Fitting a nanobody to the helical surface of Rpo6

The target, DNA-directed RNA polymerase subunit Rpo6, posed a problem of mixed chemistry. Its helices presented aliphatic and aromatic side chains beside lysines, arginines and glutamates, so a binder had to cover greasy surface without burying charges that lacked partners. All structures and outcomes described here were computational predictions, untested by experiment.

Target sequence: MWPTDRLTRFEVARIVGARALQIALGAPVLVKLKKGEKFNPIELAKREFMEGIVPITVKRPLPTGEKVVIDIKKAIKNWIKEYGSL

Starting nanobody: QVQLQESGGGLVQPGGSLRLSCAASGSISSTNAMGWYRQTPGNQRELVATITYGGNTDYADSLKGRFTISRENAENTVYLQMNSLKPEDTAIYYCKYAEMVGLGDFAKYWGQGTQVTVSS

Co-folded model of the target and the binder:
């Protein structure tokens, strides 16, 4: 079974980019802006991603042709550990 | 650029406790995660615990229940509370800081390390 708890760098970029666009188009931001923080959709999307609260469902096609839903919270934790070396 | 300053290491008897601190200074982003690693001679660094800016934590399975990571964002400081210390916990403990840059990458910084010695 292909791991449903991992993301590729390409998938991360797509998730953050898609969320940033949603925020730029007026979607509610799910993190609290800090005092004096400038509104920046990309940075807000990154913050949501790092906290595992991105409201996006990811489905990945397997080599068999099936699609699986990614466990996004676990996948983000694993991605931070792997690519951030944390 | 981020600099890390670790403190709190030292010599302790088995069963004792220590609290490590890691203060981050410089250009601190709210997209960061911080963590602790440890290394014994002849081995690779191993992950101990991580914490995101928002406070989400993760631990190495073998250390669950004895070690607690926490952070104070007003001071950009992360703590590792180590309880019930054993001789096998003897290692150099390193702080690490990582923040997301661009889409899908990290800027990464290491501390200098602090020695923890648990004498049997």
């Amino acid at each position: 079974m292909w791991p449903t708890d991992r993301l590729t760098r390409f998938e991360v970029a797509r998730i953050v980019g898609a969320r940033a666009l949603q925020i730029a188009l007026g979607a509610p931001v799910l993190v609290k802006l800090k005092k004096g923080e400038k509104f920046n959709p990309i940075e807000l999307a990154k913050r949501e991603f790092m906290e595992g609260i991105v409201p996006i469902t990811v489905k990945r096609p397997l080599p068999t042709g099936e699609k699986v839903v990614i466990d996004i919270k676990k996948a983000i934790k694993n991605w931070i550990k792997e690519y951030g070396s944390l | 650029q981020v600099q890390l300053q670790e403190s709190g290491g030292g010599l302790v008897q088995p069963g004792g406790s220590l609290r490590l601190s890691c203060a981050a200074s410089g250009s601190i982003s709210s997209t960061n995660a911080m963590g602790w690693y440890r290394q014994t001679p002849g081995n690779q660094r191993e992950l101990v615990a991580t914490i995101t800016y928002g406070g989400n934590t993760d631990y190495a399975d073998s250390l669950k229940g004895r070690f607690t990571i926490s952070r104070e964002n007003a001071e950009n400081t992360v703590y590792l509370q180590m309880n019930s210390l054993k001789p096998e916990d003897t290692a150099i403990y390193y702080c690490k800081y990582a923040e997301m840059v661009g889409l899908g990458d990290f800027a990464k910084y290491w501390g200098q390390g602090t020695q923890v010695t648990v004498s049997s």

Residues are numbered sequentially along each chain, without an antibody numbering scheme. At the start, the binder's CDR1 loop met target Lys46 and Arg47, CDR2 hydrogen-bonded to target Glu51, and CDR3 covered a largely nonpolar patch around target Met50 and Trp79. Each round mutated the best binder so far, called the baseline.

The first round changed threonine 52 to arginine and asparagine 56 to threonine, and the predicted advantage in binding lay heavily with the baseline. Both original CDR2 residues had hydrogen-bonded to target Glu51. Arginine can pair with glutamate, but its length may have been unsuitable here. The variant could not be placed reliably on the target, so its contacts were unknown.

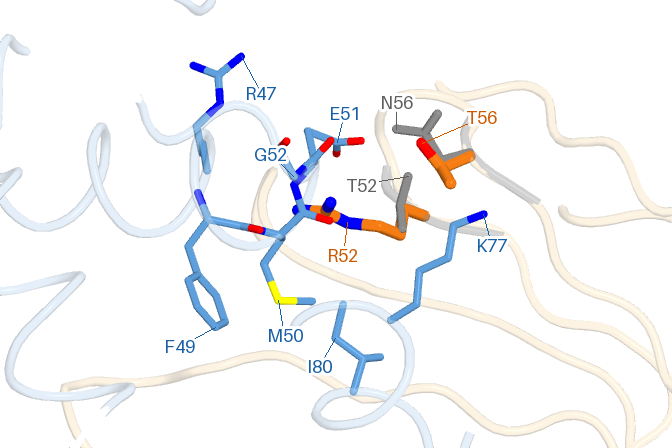
Threonine 52 to arginine and asparagine 56 to threonine, overlaid on the earlier pose near target Glu51, with old side chains gray, new ones orange and target residues blue. The close-ups each come from a single predicted structure, whose polar contacts are dashed; some don't hold up in repeat predictions, and the text doesn't count them.

With valine 101 changed to tryptophan and phenylalanine 106 to isoleucine, the complex was predicted to form about as readily, and the baseline stayed. Either residue at CDR3 position 101 only grazed target Lys46. Ile106 kept target Trp79 and Tyr83 but lost Met50, Ile80 and Gly84, a loss that left the tie unexplained.

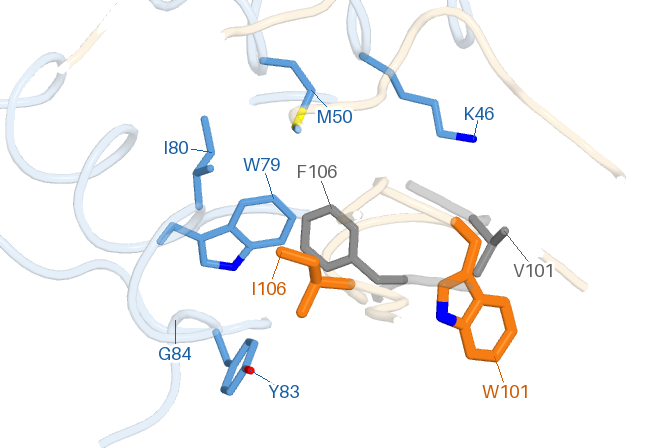
Valine 101 to tryptophan and phenylalanine 106 to isoleucine, with target Lys46, Met50, Trp79 and Tyr83.

When glycine 54 was changed to serine and alanine 98 to leucine, modelled recognition of the target improved, and the variant became the baseline. Ser54 kept the backbone hydrogen bond to target Glu51 and added one from its hydroxyl. In CDR3, Ala98 had touched target Gly84 and Leu86, whereas Leu98 lay against Ile80 and Tyr83. Either the added polar bond or the larger hydrophobic side chain could have been responsible.

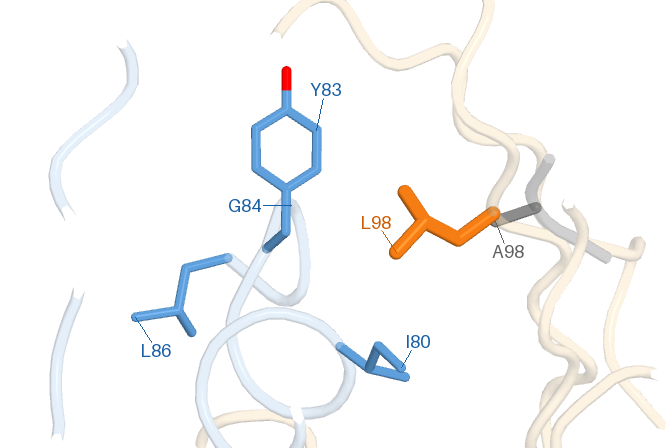
Alanine 98 to leucine, with target Ile80, Tyr83, Gly84 and Leu86.

Introduced together, serine 54 to asparagine, glycine 104 to phenylalanine and phenylalanine 106 to isoleucine compromised the predicted affinity. Asn54 lacked the serine's side-chain bond to target Glu51, and Ile106 gave up target Val12 and Met50, while Phe104 settled against target Ala13. Because Ile106 had been tolerated earlier, it could not simply be assigned the blame.

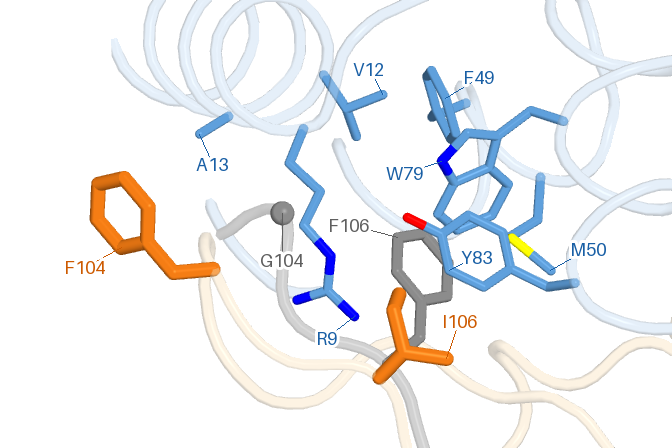
Glycine 104 to phenylalanine and phenylalanine 106 to isoleucine, with target Val12, Ala13, Met50 and Trp79.

The next round set serine 30 to valine, threonine 52 to leucine and asparagine 56 to threonine against the baseline, which held a large computed advantage. Val30 traded a hydrogen bond to target Arg47 for contact with Lys34. Leu52 touched target Glu51 and Ile80 but had no donor for the carboxylate, and Thr56 made no lasting contact. Removing polar partners from charged groups probably cost more than the new packing returned.

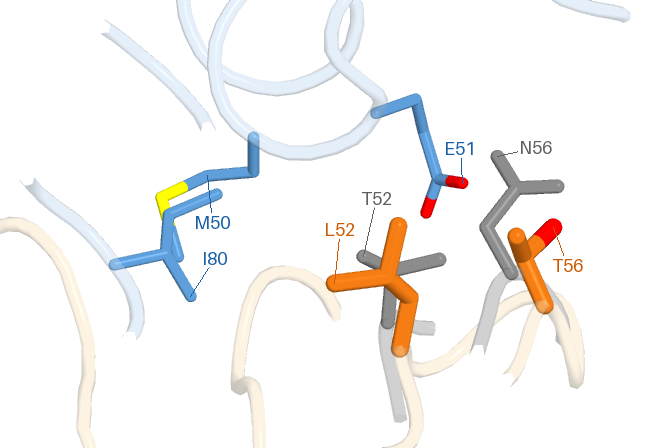
Threonine 52 to leucine and asparagine 56 to threonine, with target Met50, Glu51 and Ile80.

After the binder underwent threonine 31 to serine, aspartate 105 to serine and lysine 108 to leucine, its complex was expected to form more readily, and all three were carried forward. Position 31 still rested on target Lys46, and neither residue at 105 held a steady contact. Leu108 gave up the lysine's hydrogen bond to the backbone of target Gly84 but lay against both Gly84 and Tyr83, plausibly a good match of aliphatic chain and aromatic ring.

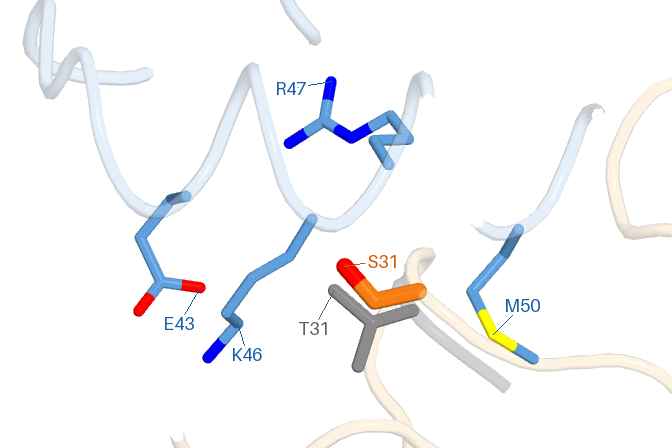
Threonine 31 to serine, with target Glu43, Lys46, Arg47 and Met50.

Once serine 31 was returned to threonine and alanine 33 changed to proline, predicted recognition deteriorated sharply. Thr31 moved from target Lys46 to Arg47, and Pro33 added target Met50 to the alanine's contact with Ile80. Elsewhere, binder Asn56 lost its bond to target Glu51. Proline restricts the backbone and may have displaced neighboring loops, although its effect was not isolated.

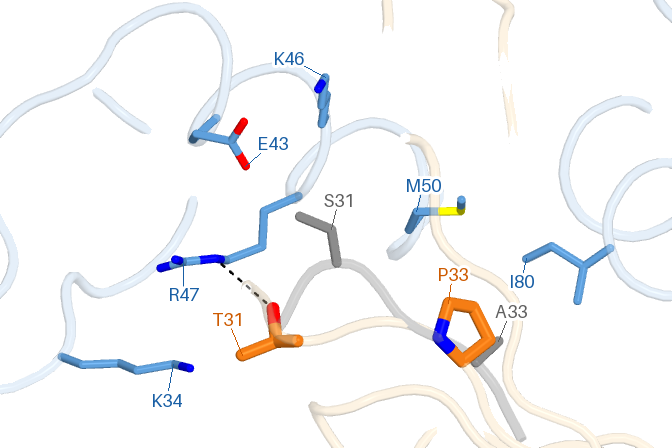
Serine 31 to threonine and alanine 33 to proline, with target Lys46, Arg47, Met50 and Ile80.

Asparagine 32 to serine, with serine 105 back to aspartate, gave an improved computed affinity and a new baseline. Position 32 only brushed target Met50 before and after, and 105 remained without a steady partner. Any benefit seemed indirect: binder Ser31 gained a hydrogen bond to the backbone of target Arg47, and the backbone of binder Met100 replaced that of Val101 in bonding to target Lys46.

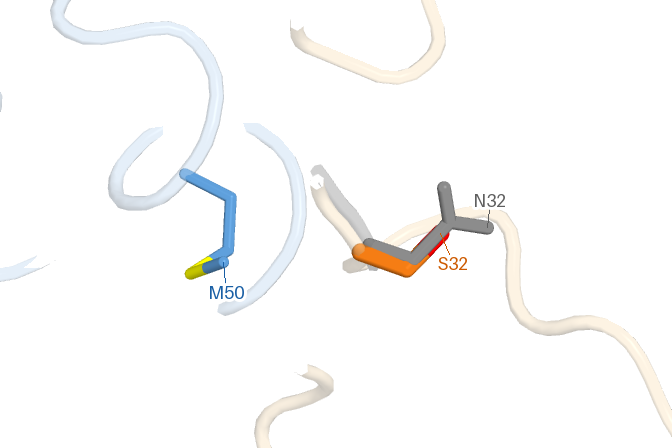
Asparagine 32 to serine, beside target Met50.

For tyrosine 53 to methionine with phenylalanine 106 to tyrosine, predicted binding strongly favored the baseline. Position 53 bonded to target Glu51 through its backbone, which methionine preserved. Tyr106 kept target Trp79 and Tyr83 but lost Val12 and Met50, suggesting that its hydroxyl was poorly accommodated among these nonpolar groups.

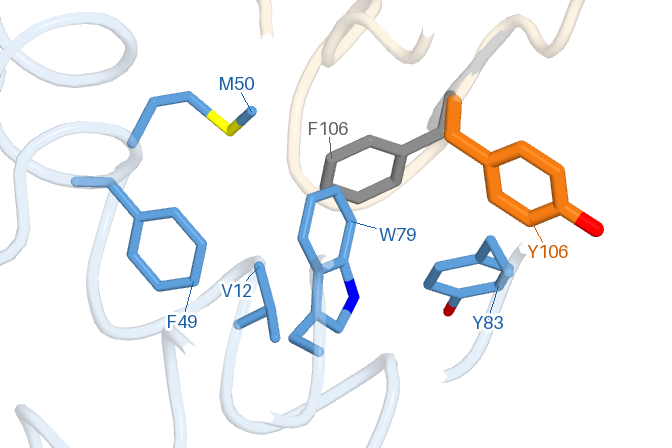
Phenylalanine 106 to tyrosine, with target Val12, Met50, Trp79 and Tyr83.

When the binder underwent serine 54 to asparagine along with phenylalanine 106 to tyrosine, the modelled complex formed much less readily. Asn54 lacked the side-chain bond to target Glu51, and Tyr106 again lost target Val12 and Met50. The same loss with a different accompanying mutation strengthened the case against tyrosine without proving it.

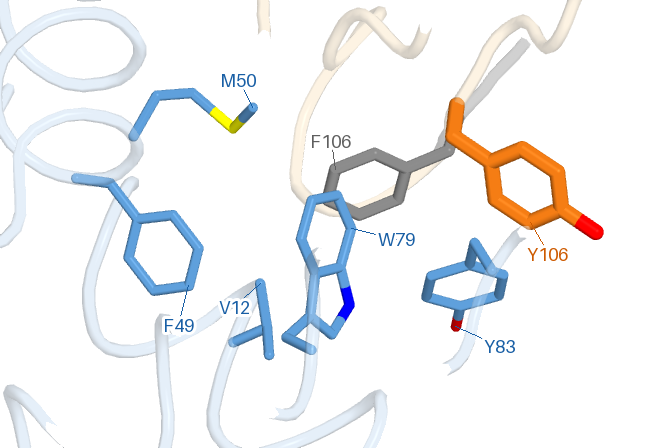
Phenylalanine 106 to tyrosine, amid target Val12, Phe49, Met50, Trp79 and Tyr83.

With serine 30 changed to threonine, leucine 98 to lysine and phenylalanine 106 to methionine, computed recognition deteriorated greatly. Thr30 hydrogen-bonded to target Arg47 instead of Lys34. Lys98 exchanged packing against target Tyr83 for bonds to the backbone of Ile80 and Lys81, while Met106 lost target Val12 but bonded through its backbone to Tyr83. The new bonds may not have repaid the cost of stripping water from a lysine.

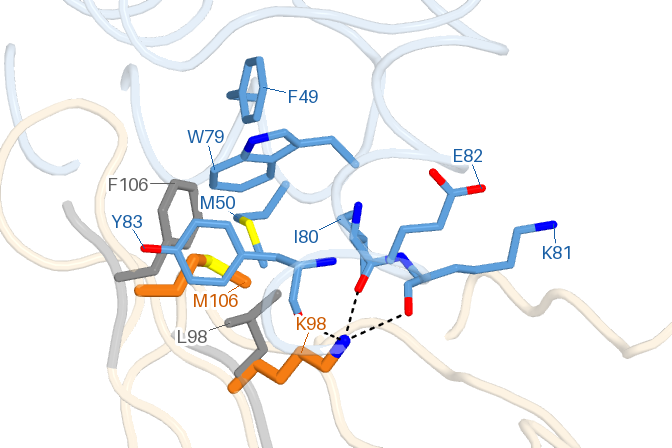
Leucine 98 to lysine and phenylalanine 106 to methionine, with target Met50, Trp79, Ile80, Lys81 and Tyr83.

Introducing serine 31 to tyrosine and glycine 104 to glutamate severely compromised the expected affinity. Tyr31 reached target Glu43 and kept Lys46, but lost the bond to the Arg47 backbone. Glu104 put a charged side chain against target Ala13, which glycine had scarcely touched. Crowding in CDR1 and an unpaired charge in CDR3 were both plausible causes.

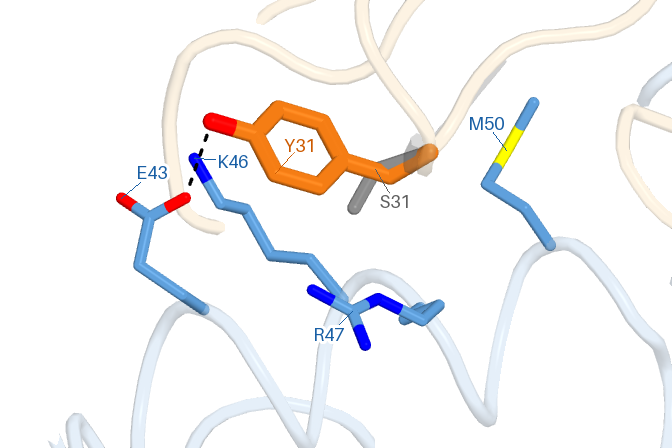
Serine 31 to tyrosine, with target Glu43, Lys46, Arg47 and Met50.

Serine 54 to lysine, lysine 96 to glutamine and phenylalanine 106 to leucine left the baseline far ahead in predicted binding. The mutations disturbed the serine's bond to target Glu51, the lysine's bonds to target Ile80, Tyr83 and Ser85, and the ring's seat by target Trp79. No dependable arrangement of the complex emerged, so the effects could not be separated.

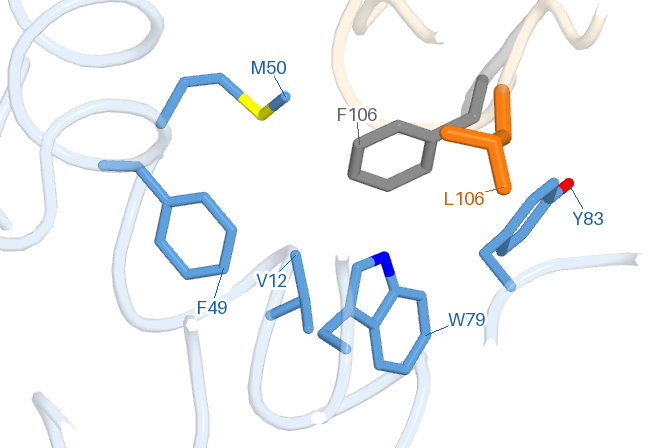
Phenylalanine 106 to leucine, overlaid on the earlier pose with target Val12, Met50, Trp79 and Tyr83.

After serine 54 to glycine and leucine 103 to isoleucine, the complex was predicted to form about as readily, and the baseline was retained. Gly54 kept only the backbone bond to target Glu51, while Ile103 added target Ile42 to the leucine's contacts with Ala13 and Val16. Either a gain offset a loss or neither mutation mattered much.

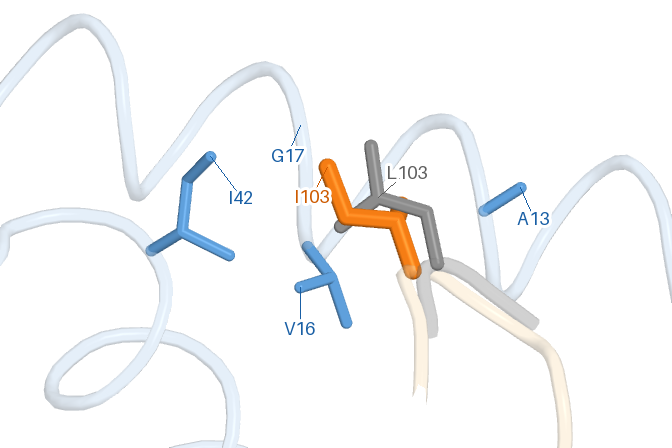
Leucine 103 to isoleucine, with target Ala13, Val16, Gly17 and Ile42.

When serine 30 was changed to asparagine and leucine 108 to lysine, modelled recognition deteriorated. Asn30 stayed against target Arg47 but lost the hydrogen bond to Lys34. Lys108 kept target Gly84 and lost Tyr83, consistent with the earlier suggestion that leucine suited this ring.

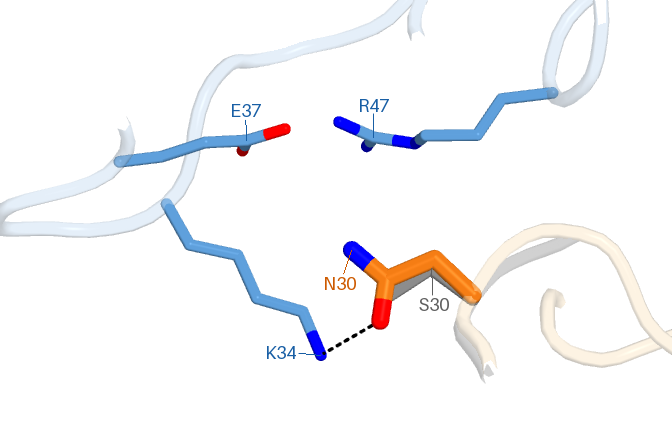
Serine 30 to asparagine, with target Lys34, Glu37 and Arg47.

Serine 32 to threonine, introduced with leucine 108 to glutamine, lowered the predicted affinity. Thr32 remained at the fringe of target Met50, but neighboring Ser31 lost its bond to the target Arg47 backbone. Gln108 touched target Tyr83 without Gly84, so, like lysine, it covered only part of the surface that leucine had.

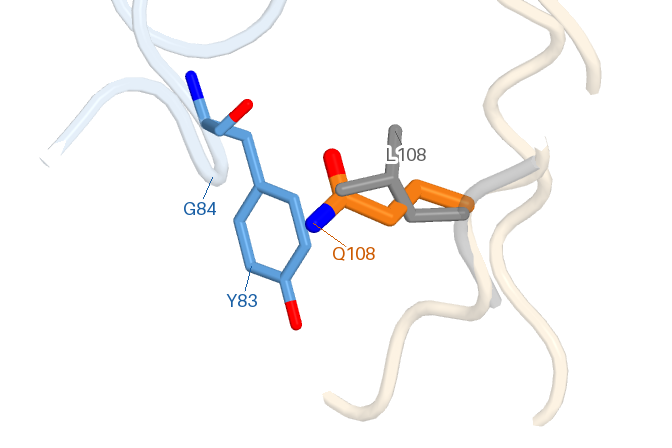
Leucine 108 to glutamine, with target Tyr83 and Gly84.

The best design was therefore the baseline from the eighth round, confidently modelled and predicted to bind far better than the starting nanobody. It carried threonine 31 to serine, asparagine 32 to serine, glycine 54 to serine, alanine 98 to leucine and lysine 108 to leucine.

Final nanobody: QVQLQESGGGLVQPGGSLRLSCAASGSISSSSAMGWYRQTPGNQRELVATITYSGNTDYADSLKGRFTISRENAENTVYLQMNSLKPEDTAIYYCKYLEMVGLGDFALYWGQGTQVTVSS

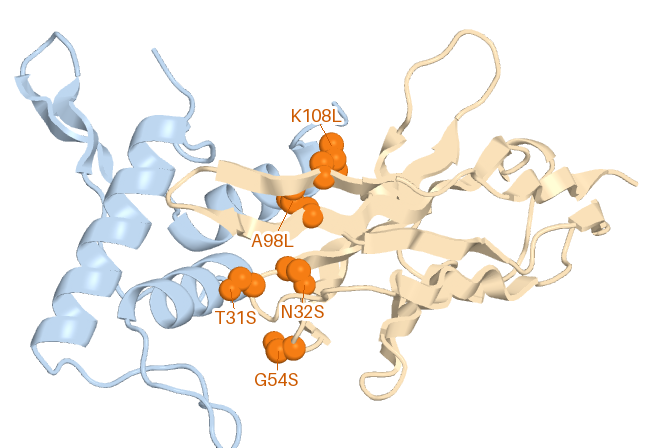
The final complex, with the target pale blue, the binder pale orange and side chains that differ from the start as orange spheres.

The predictions favored compact polar side chains facing the target's charges. Binder Thr52, Ser54 and Asn56 surrounded target Glu51, although glycine was tolerated at 54 alongside Ile103. Serines suited binder positions 30 to 32, near target Lys34, Lys46 and Arg47. Binder Asp58 formed a salt bridge with target Lys81, and binder Lys96 bonded to target Ile80, Tyr83 and Ser85.

Across the nonpolar surface, they favored hydrophobic CDR3 residues: Phe106 against target Val12, Met50, Trp79 and Tyr83; Met100 against target Val16, Phe49 and Met50; leucine or isoleucine at 103 against target Ala13 and Val16; and leucines at 98 and 108 against target Tyr83. They disfavored variants that replaced the binder's donors at 52 and 56, enlarged 31 or 54, put proline at 33, or brought polar or charged groups to 98, 104, 106 or 108. Since the mutations always came in groups, each preference remained an inference.